The target is a carrier domain-containing protein, possibly a single domain of it.

Target sequence: MNISQEVLRVVDEVLSLNGRSATFTRDTPLLGAIPELDSMAVVTLITTLEEQFGLVVDDDDIDGSTFATVGSLTDFVSSKLAT

Starting nanobody, numbered sequentially along the chain: DVQLVESGGGLVQAGGSLRLSCAASGFTFNRSPMYWGRQAPGKGREWVSGITGRGRFKAYASSVKGRFTISRDNAKNTLYLQMNNLKPEDTALYYCVKIERVYYPSTGSYTYEEYWGQGTQVTVSS

Modelled complex:
């Protein structure tokens, strides 16, 4: 499983980016930088990640840095899968 | 068929409370993100709150944060919105909304589609 590829695929699908994620790197900013990703879109994104990776995400798991970049989101998913 | 039936709206004085319910059927409720939206008279629709399928993560519009609480009961296929300290500007038609991930073989991709209920009216008098 390539976690970063799957996370980017989910981001692209949820936000209807139509393949724009192909140019993204770990440093690509997300929340606050991509207008499609607002606080309500985060709910759909988290639900899709929960279902795709078999995760449970609580309010307490998320802080202001979790959705800051592609890298921070990927690291969050990886950390949930390690536990 | 997807059905979303809101209830619990009514007339309430400013500072009061109401609890909205949404009975859901026709889909796998516990795997679907759910939302409340609203539309005030003469205005466009706006998002109020959202909750993940597992119910453990919640989001709120800044105008309602601290006053409204979204919750869900996956065993009863029901979405809730507890509205406290209501203000006249909260007057609106409130909708239960689901987002569905739909695969289209023709494009080989998923889209996310919104289903909106009929709405329940909340009127807050000053």
């Amino acid at each position: 499983m390539n976690i970063s590829q799957e996370v980017l695929r989910v981001v692209d699908e949820v936000l209807s980016l139509n393949g724009r994620s192909a140019t993204f790197t770990r440093d690509t900013p997300l929340l606050g930088a991509i207008p499609e990703l607002d606080s309500m879109a985060v709910v759909t994104l988290i639900t899709t990640l929960e279902e795709q990776f078999g995760l449970v995400v609580d309010d307490d798991d998320i802080d202001g840095s979790t959705f800051a970049t592609v890298g921070s989101l990927t690291d969050f998913v990886s950390s949930k899968l390690a536990t | 068929d997807v059905q979303l039936v809101e209830s619990g709206g009514g007339l309430v004085q400013a500072g009061g409370s109401l609890r909205l319910s949404c009975a859901a059927s026709g889909f796998t409720f516990n795997r679907s993100p759910m939302y409340w939206g609203r539309q005030a008279p003469g205005k466009g629709r706006e998002w109020v709150s959202g909750i993940t399928g597992r119910g453990r993560f919640k989001a709120y519009a800044s105008s309602v944060k601290g006053r409204f609480t979204i919750s869900r009961d996956n065993a009863k296929n029901t979405l809730y919105l507890q509205m406290n300290n209501l203000k006249p500007e909260d007057t609106a038609l409130y909708y239960c909304v689901k987002i569905e991930r739909v695969y289209y073989p023709s494009t080989g991709s998923y889209t996310y589609e919104e289903y909106w209920g009929q709405g329940t009216q909340v009127t807050v008098s000053s």

All structures and outcomes here are computed, so each verdict reflects a modelled interface and not a laboratory measurement.

## Mutant 1: P33Y + K58H + Y112V

With P33Y + K58H + Y112V, predicted affinity falls sharply, and the starting design remains the incumbent, the best design so far. In the starting nanobody, P33 in CDR1 rests against target T44 and T47, the backbone of K58 in CDR2 hydrogen-bonds to target D59, and Y112 in CDR3 lies on target E13, V14 and T44. The mutant cannot be placed reliably, and the blame cannot be divided among its mutations.

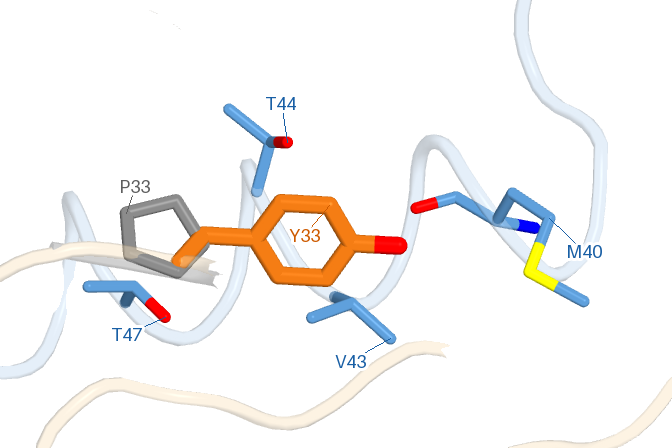
P33Y laid onto the earlier pose near target M40, V43, T44 and T47, with the old side chain gray, the new one orange and target residues blue. Here and below, any dashes link polar atoms that lie close in one sampled model; the text follows the consensus of the predictions, so the two can differ.

## Mutant 2: R54I + F57Y + I99E

R54I + F57Y + I99E is predicted to be advantageous and becomes the incumbent. In CDR2, I54 gives up arginine's salt bridge to target E51 and its contacts with target L55, but still packs against target E50 and V56. Y57 keeps phenylalanine's hydrophobic partners, target V42, V43, I46 and I62. In CDR3, E99 hydrogen-bonds to target T44, which isoleucine only grazed. No single mutation can be credited, but the lost salt bridge appears dispensable.

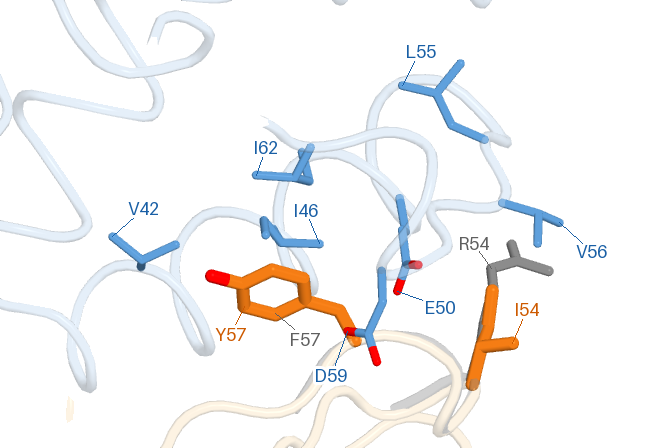
F57Y and R54I with target V42, I46, E50, L55, V56, D59 and I62.

## Mutant 3: G53L

G53L weakens the modelled interaction and is dropped. In CDR2, the backbone of G53 hydrogen-bonds to target T47, whereas leucine merely packs against that residue. Some hydrogen bonds appear elsewhere, but CDR1 loses contacts with target M40, T44 and E51. Glycine probably lets the loop approach the target helix more closely than a bulky side chain allows.

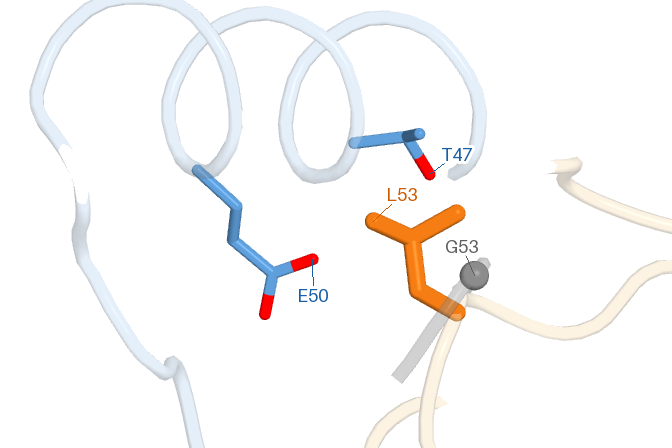
G53L beside target T47 and E50.

## Mutant 4: Y57N

Y57N scores far below the incumbent. Of the target residues that the tyrosine ring covers, V42, V43, I46 and I62, the small polar asparagine reaches only I46. The nanobody's R56 and K58 also lose their backbone hydrogen bonds to target D59. The ring therefore seems both to cover a hydrophobic patch and to hold the adjacent backbone in place.

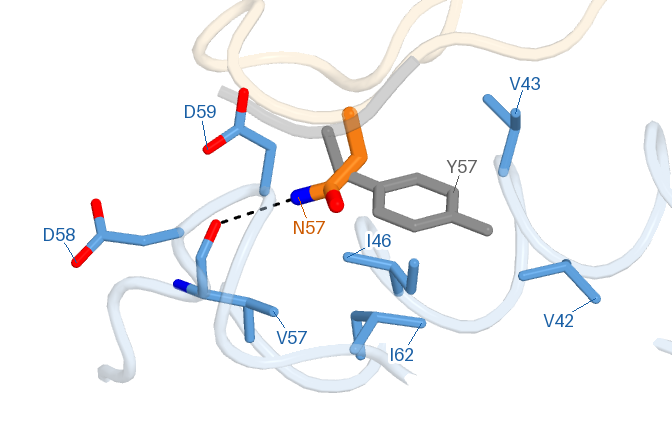
Y57N among target V42, V43, I46, D59 and I62.

## Mutant 5: R31K + Y57L + R101N

Predicted binding is much weaker with R31K + Y57L + R101N, and the incumbent stays. The mutations replace the CDR1 arginine that pairs with target E51, the ring at 57, and the CDR3 arginine that pairs with target E13 despite lying near positively charged target R9. Lysine keeps its charge and leucine is hydrophobic, yet no dependable pose emerges to show which change matters.

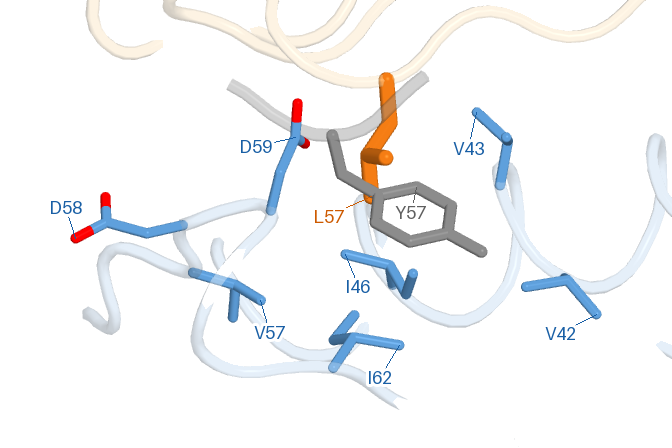
Y57L with target V42, V43, I46, D59 and I62.

## Mutant 6: Y57I

Y57I is predicted to be severely damaging and is discarded. Isoleucine touches target I46, V57 and D59 but leaves target V42, V43 and I62. As with asparagine, the flanking backbone hydrogen bonds to target D59 disappear. Hydrophobicity alone seems insufficient here, and the reach and flat shape of an aromatic ring probably count too.

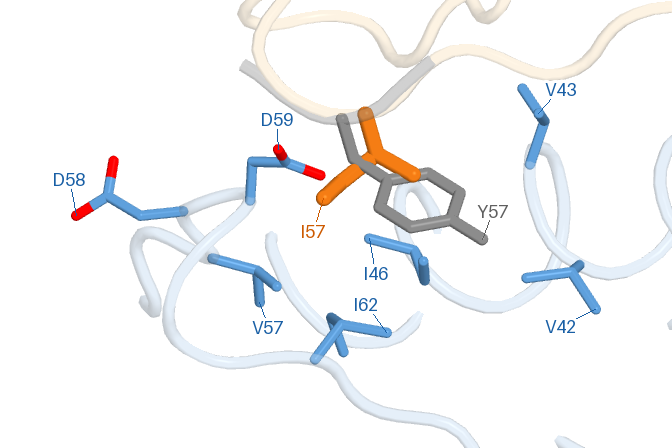
Y57I near target V42, V43, I46, V57, D59 and I62.

## Mutant 7: R31T + Y112H

Predicted affinity decreases with R31T + Y112H, so neither is kept. The short, neutral T31 cannot reproduce arginine's salt bridge to target E51. Y112 packs on target E13, V14 and T44 and hydrogen-bonds to target T48, while H112 instead hydrogen-bonds to target S16 and the backbone of target V14. Either the lost charge pair or the lost packing could account for the decline.

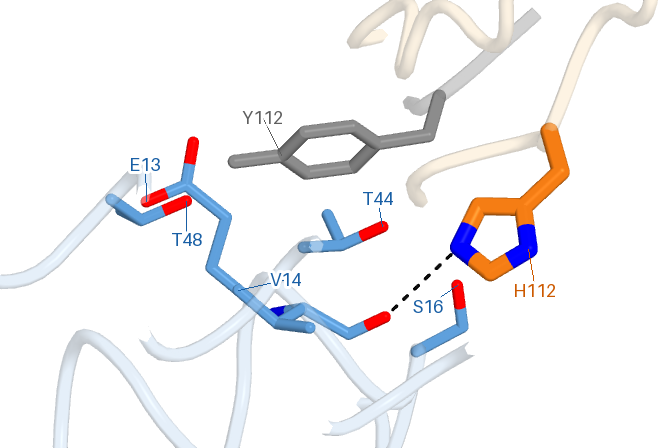
Y112H with target E13, V14, S16, T44 and T48.

## Mutant 8: Y57N + R101H

Y57N + R101H makes the modelled interaction far weaker, leaving the incumbent in place. Histidine is shorter than arginine and mostly neutral, so it is a poor replacement in the salt bridge to target E13. However, the pose is too uncertain to inspect, and Y57N already does heavy damage alone, so this mutant says little about position 101.

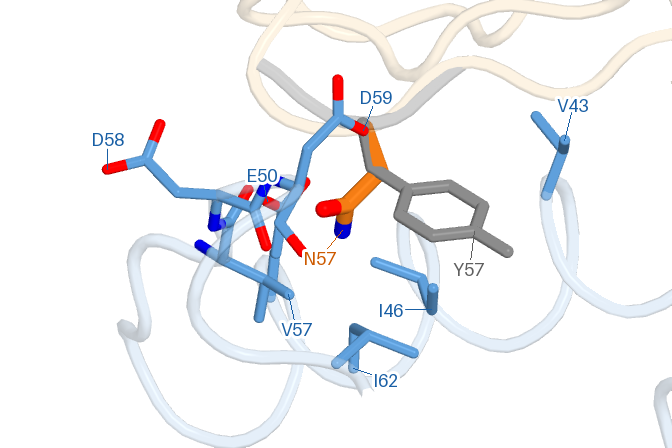
Y57N laid onto the earlier pose, near target V43, I46, D59 and I62.

## Mutant 9: P33I + R101Y

The pair P33I + R101Y scores well below the incumbent and yields no trustworthy pose. Isoleucine replaces the compact, rigid proline that sits against target T44 and T47, and tyrosine removes the positive charge facing target E13. Both changes could plausibly unseat the nanobody, but their effects cannot be separated.

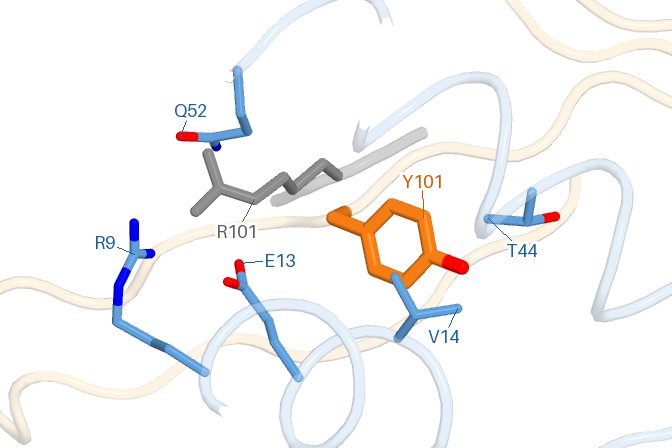
R101Y laid onto the earlier pose, with target R9, E13, V14, T44 and Q52.

## Mutant 10: G50Y + E99T

With G50Y + E99T, predicted affinity drops steeply and the incumbent is unchanged. G50 in CDR2 lies just within reach of target M40 and V43, so there may be no room for a tyrosine. Threonine also replaces the glutamate that hydrogen-bonds to target T44. With no reliable model of the complex, crowding remains a guess.

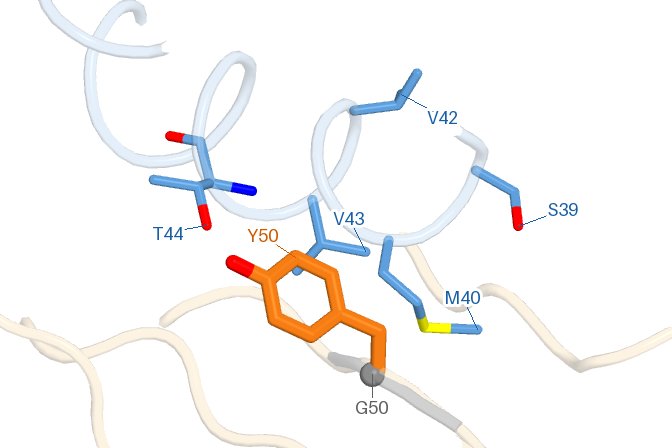
G50Y laid onto the earlier pose, facing target S39, M40, V43 and T44.

## Mutant 11: Y35H + Y112H

Y35H + Y112H strengthens the modelled interaction, and both mutations are carried forward. H35 in CDR1 still packs on target M40 and V43 but loses tyrosine's hydrogen bonds to target M40 and T44. H112 gives up the tyrosine's contacts and only brushes target S16.

Elsewhere, the nanobody's P33, framework W47 and E99 gain contacts with target V43, S39 and M40, respectively, while a few others lapse, including Y57 with target V42. A smaller ring at 35 may let the helix settle differently, though the contacts do not clearly explain the gain. Y112H also appeared in mutant 7, so its effect can depend on, or be masked by, the accompanying mutation.

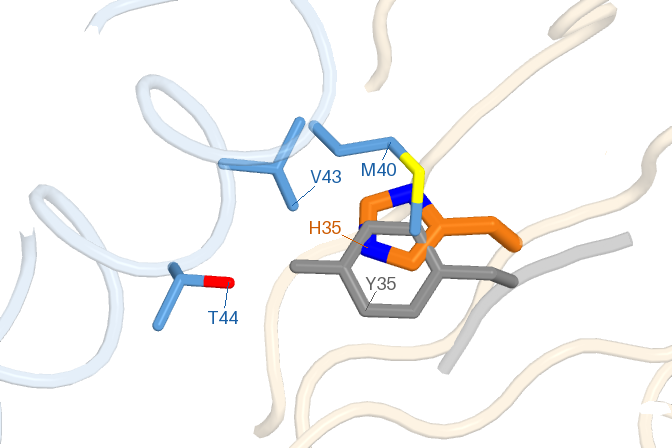
Y35H against target M40, V43 and T44.

## Mutant 12: P33F + Y57K

P33F + Y57K is predicted to be highly damaging and is set aside. Phenylalanine adds bulk where proline fits against target V43, T44 and T47, and lysine brings a charge to the hydrophobic patch at target I46 and I62. The mutant has no convincing pose. Its result agrees with earlier losses of the ring at 57, although P33F may contribute.

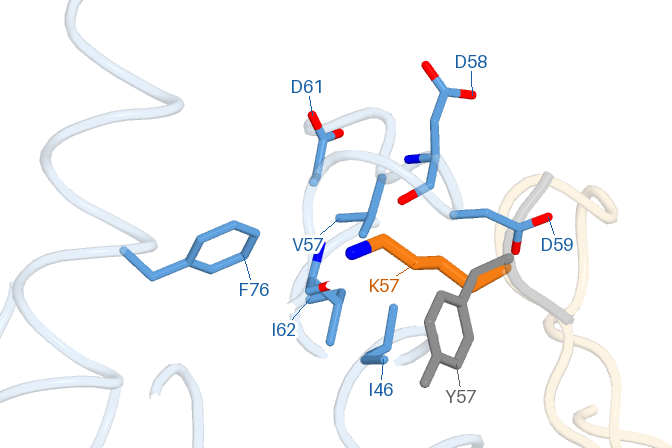
Y57K laid onto the earlier pose, near target I46, D58, D59, D61 and I62.

## Mutant 13: P33L + T52S

Predicted binding becomes much weaker with P33L + T52S, and the incumbent stands. L33 touches the same target residues as proline, V43, T44 and T47. In CDR2, S52 lacks threonine's methyl group and no longer packs on target I46. The nanobody's H35 also loses target M40 and V43, and G53 loses its hydrogen bond to target T47. New contacts at the edges, such as nanobody Y103 with target R9, apparently cannot make up for a loosened center.

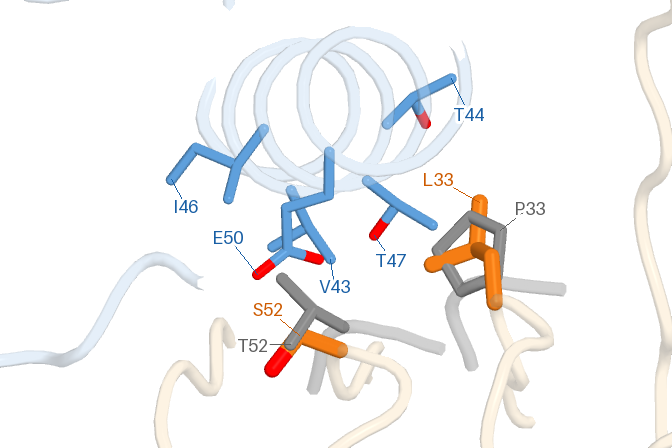
P33L and T52S with target V43, T44, I46, T47 and E50.

## Mutant 14: F29D

F29D increases predicted affinity and gives a new incumbent. F29 in CDR1 has no consistent contact with the target, and D29 lies near target E51, a like charge that should repel it. Local contacts therefore do not explain the gain. Farther away, the nanobody's Y110 now packs on target E13 and H112 hydrogen-bonds to it, while P33 and E99 lose some packing. The effect may be indirect, through loop shape or binding angle.

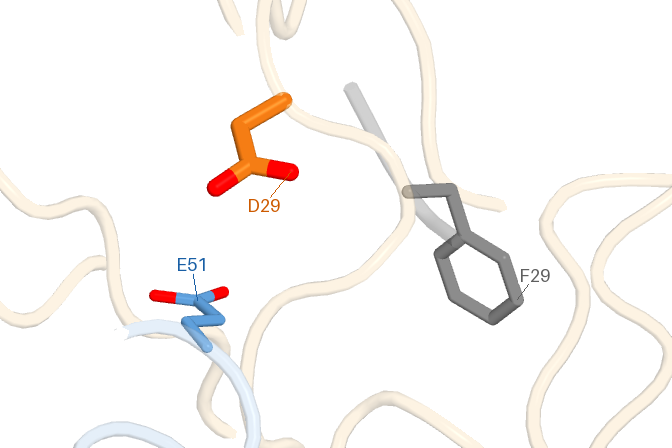
F29D near target E51, with the old binder laid onto the new pose.

## Mutant 15: I51H + I54V

I51H + I54V scores far below the incumbent and is not kept. CDR2 position 51 only skims target V43 with either side chain. The shorter V54 loses target V56 and hardly reaches target E50. The nanobody's K58 gains a salt bridge to target D59, but the backbone hydrogen bonds from G53 to target T47 and from R56 to target D59 are lost. Valine may be too short, or histidine may disturb the loop's support.

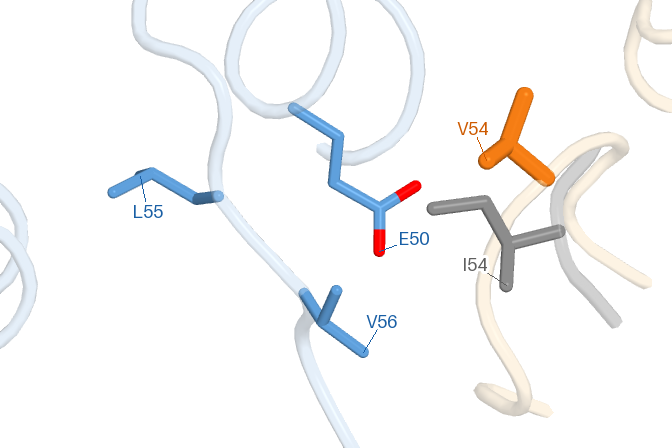
I54V beside target E50, L55 and V56.

## Mutant 16: R101F

R101F greatly weakens the modelled interaction, so arginine stays. Phenylalanine packs on target V14 and T44 and removes the like-charge encounter with target R9, but it forfeits the salt bridge to target E13. The nanobody's H112 also loses its hold on target E13, V14 and T44. This single mutation suggests that arginine's charge and reach help organize CDR3 in a way that hydrophobic packing does not replace.

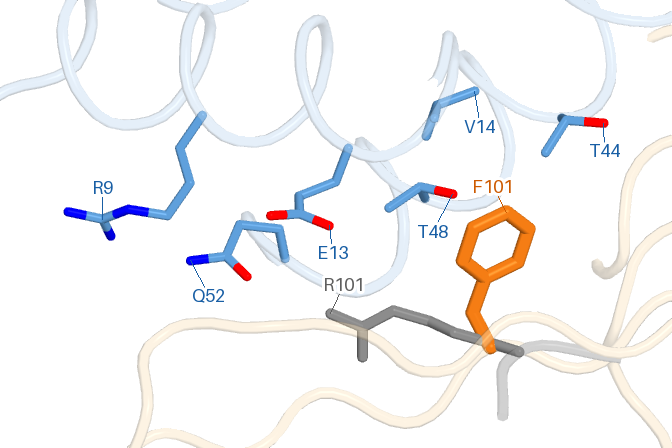
R101F among target R9, E13, V14, T44, T48 and Q52.

## Mutant 17: I54L + E99I

Predicted binding is stronger with I54L + E99I, which becomes the incumbent. L54 packs on target E50 and V56 just as isoleucine does. Position 99 returns to its starting residue, giving up the hydrogen bond to target T44 for light contact with target M40 and T44. The nanobody's P33 regains target V43 and T44, and V97 reaches target M40. Better packing along the helix is a plausible cause, but neither mutation is tested alone.

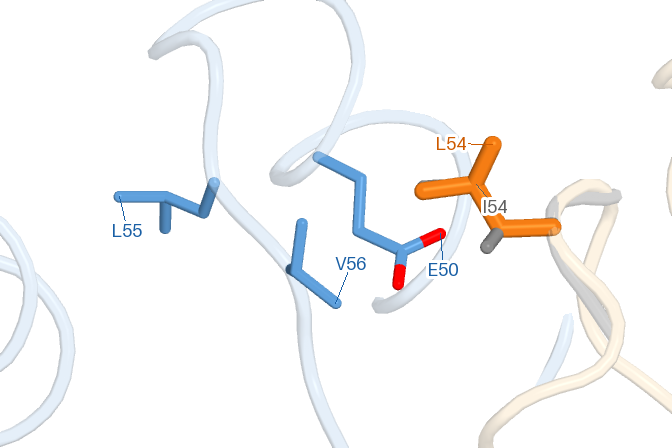
I54L with target E50, L55 and V56.

## Mutant 18: L54I + R101Y

L54I + R101Y lowers predicted affinity substantially and is rejected. Position 54 keeps the same partners. In the incumbent, R101 forms salt bridges with target E13 and E51, hydrogen-bonds to target Q52 and packs on target T48. Tyrosine engages only T48, and the nanobody's Y110 and H112 both lose target E13. Since I54 served in earlier incumbents and R101F was damaging alone, the loss of arginine is the likelier cause.

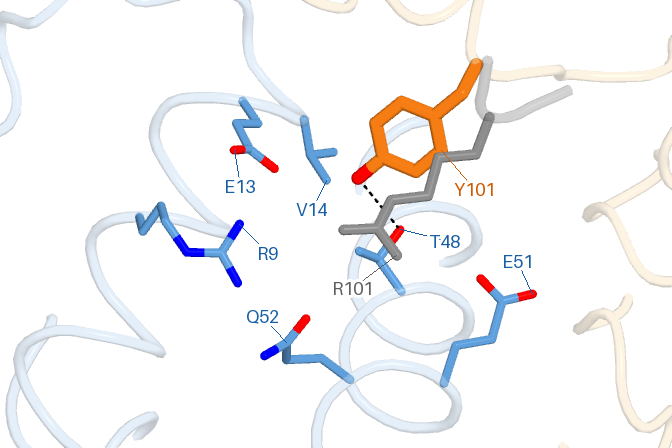
R101Y with target R9, E13, V14, T48, E51 and Q52.

## The resulting design

Mutant 17 is the best overall. It carries F29D + Y35H + R54L + F57Y + Y112H, has a confidently modelled interface and is predicted to bind far more strongly than the starting nanobody.

Final sequence: DVQLVESGGGLVQAGGSLRLSCAASGFTDNRSPMHWGRQAPGKGREWVSGITGLGRYKAYASSVKGRFTISRDNAKNTLYLQMNNLKPEDTALYYCVKIERVYYPSTGSYTHEEYWGQGTQVTVSS

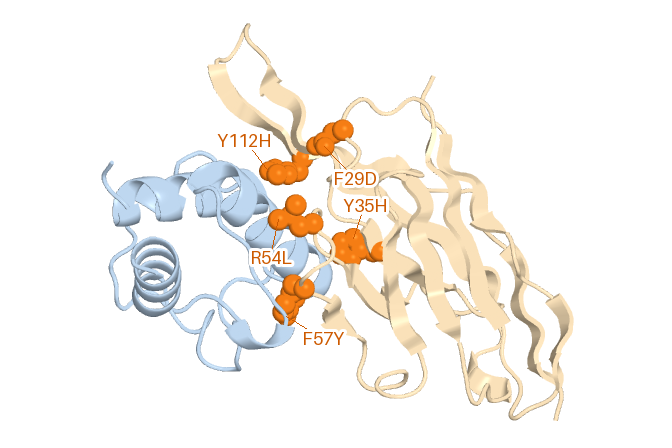
The final complex, with the target pale blue, the nanobody pale orange and the side chains that differ from the start as orange spheres.

## What this target wants

The predictions most clearly favor three nanobody features, each backed by single mutations: an aromatic ring at 57 against target I46 and I62, arginine at 101 reaching target E13 and E51, and glycine at 53 with its backbone bonded to target T47. Aspartate at 29 is also preferred to phenylalanine, for reasons the contacts leave unclear.

Around these, the favored design sets compact residues, P33, H35 and T52, against the target helix from M40 to T47, with nanobody W47 and V97 also covering target M40. A leucine-sized side chain at 54 meets target E50 and V56. Nanobody R56 pairs with target D58, the backbone at 56 and 58 bonds to target D59, and Y110 and H112 gather around target E13. These preferences are less certain, because they rest on combined mutations or on contacts alone.

The predictions argue against non-aromatic residues at 57, neutral rings at 101 and bulk at 53, and more tentatively against larger residues at 33 and 50 or smaller ones at 52 and 54. An added contact tends not to pay when it comes with the loss of CDR2's backbone hydrogen bonds or CDR3's hold on target E13.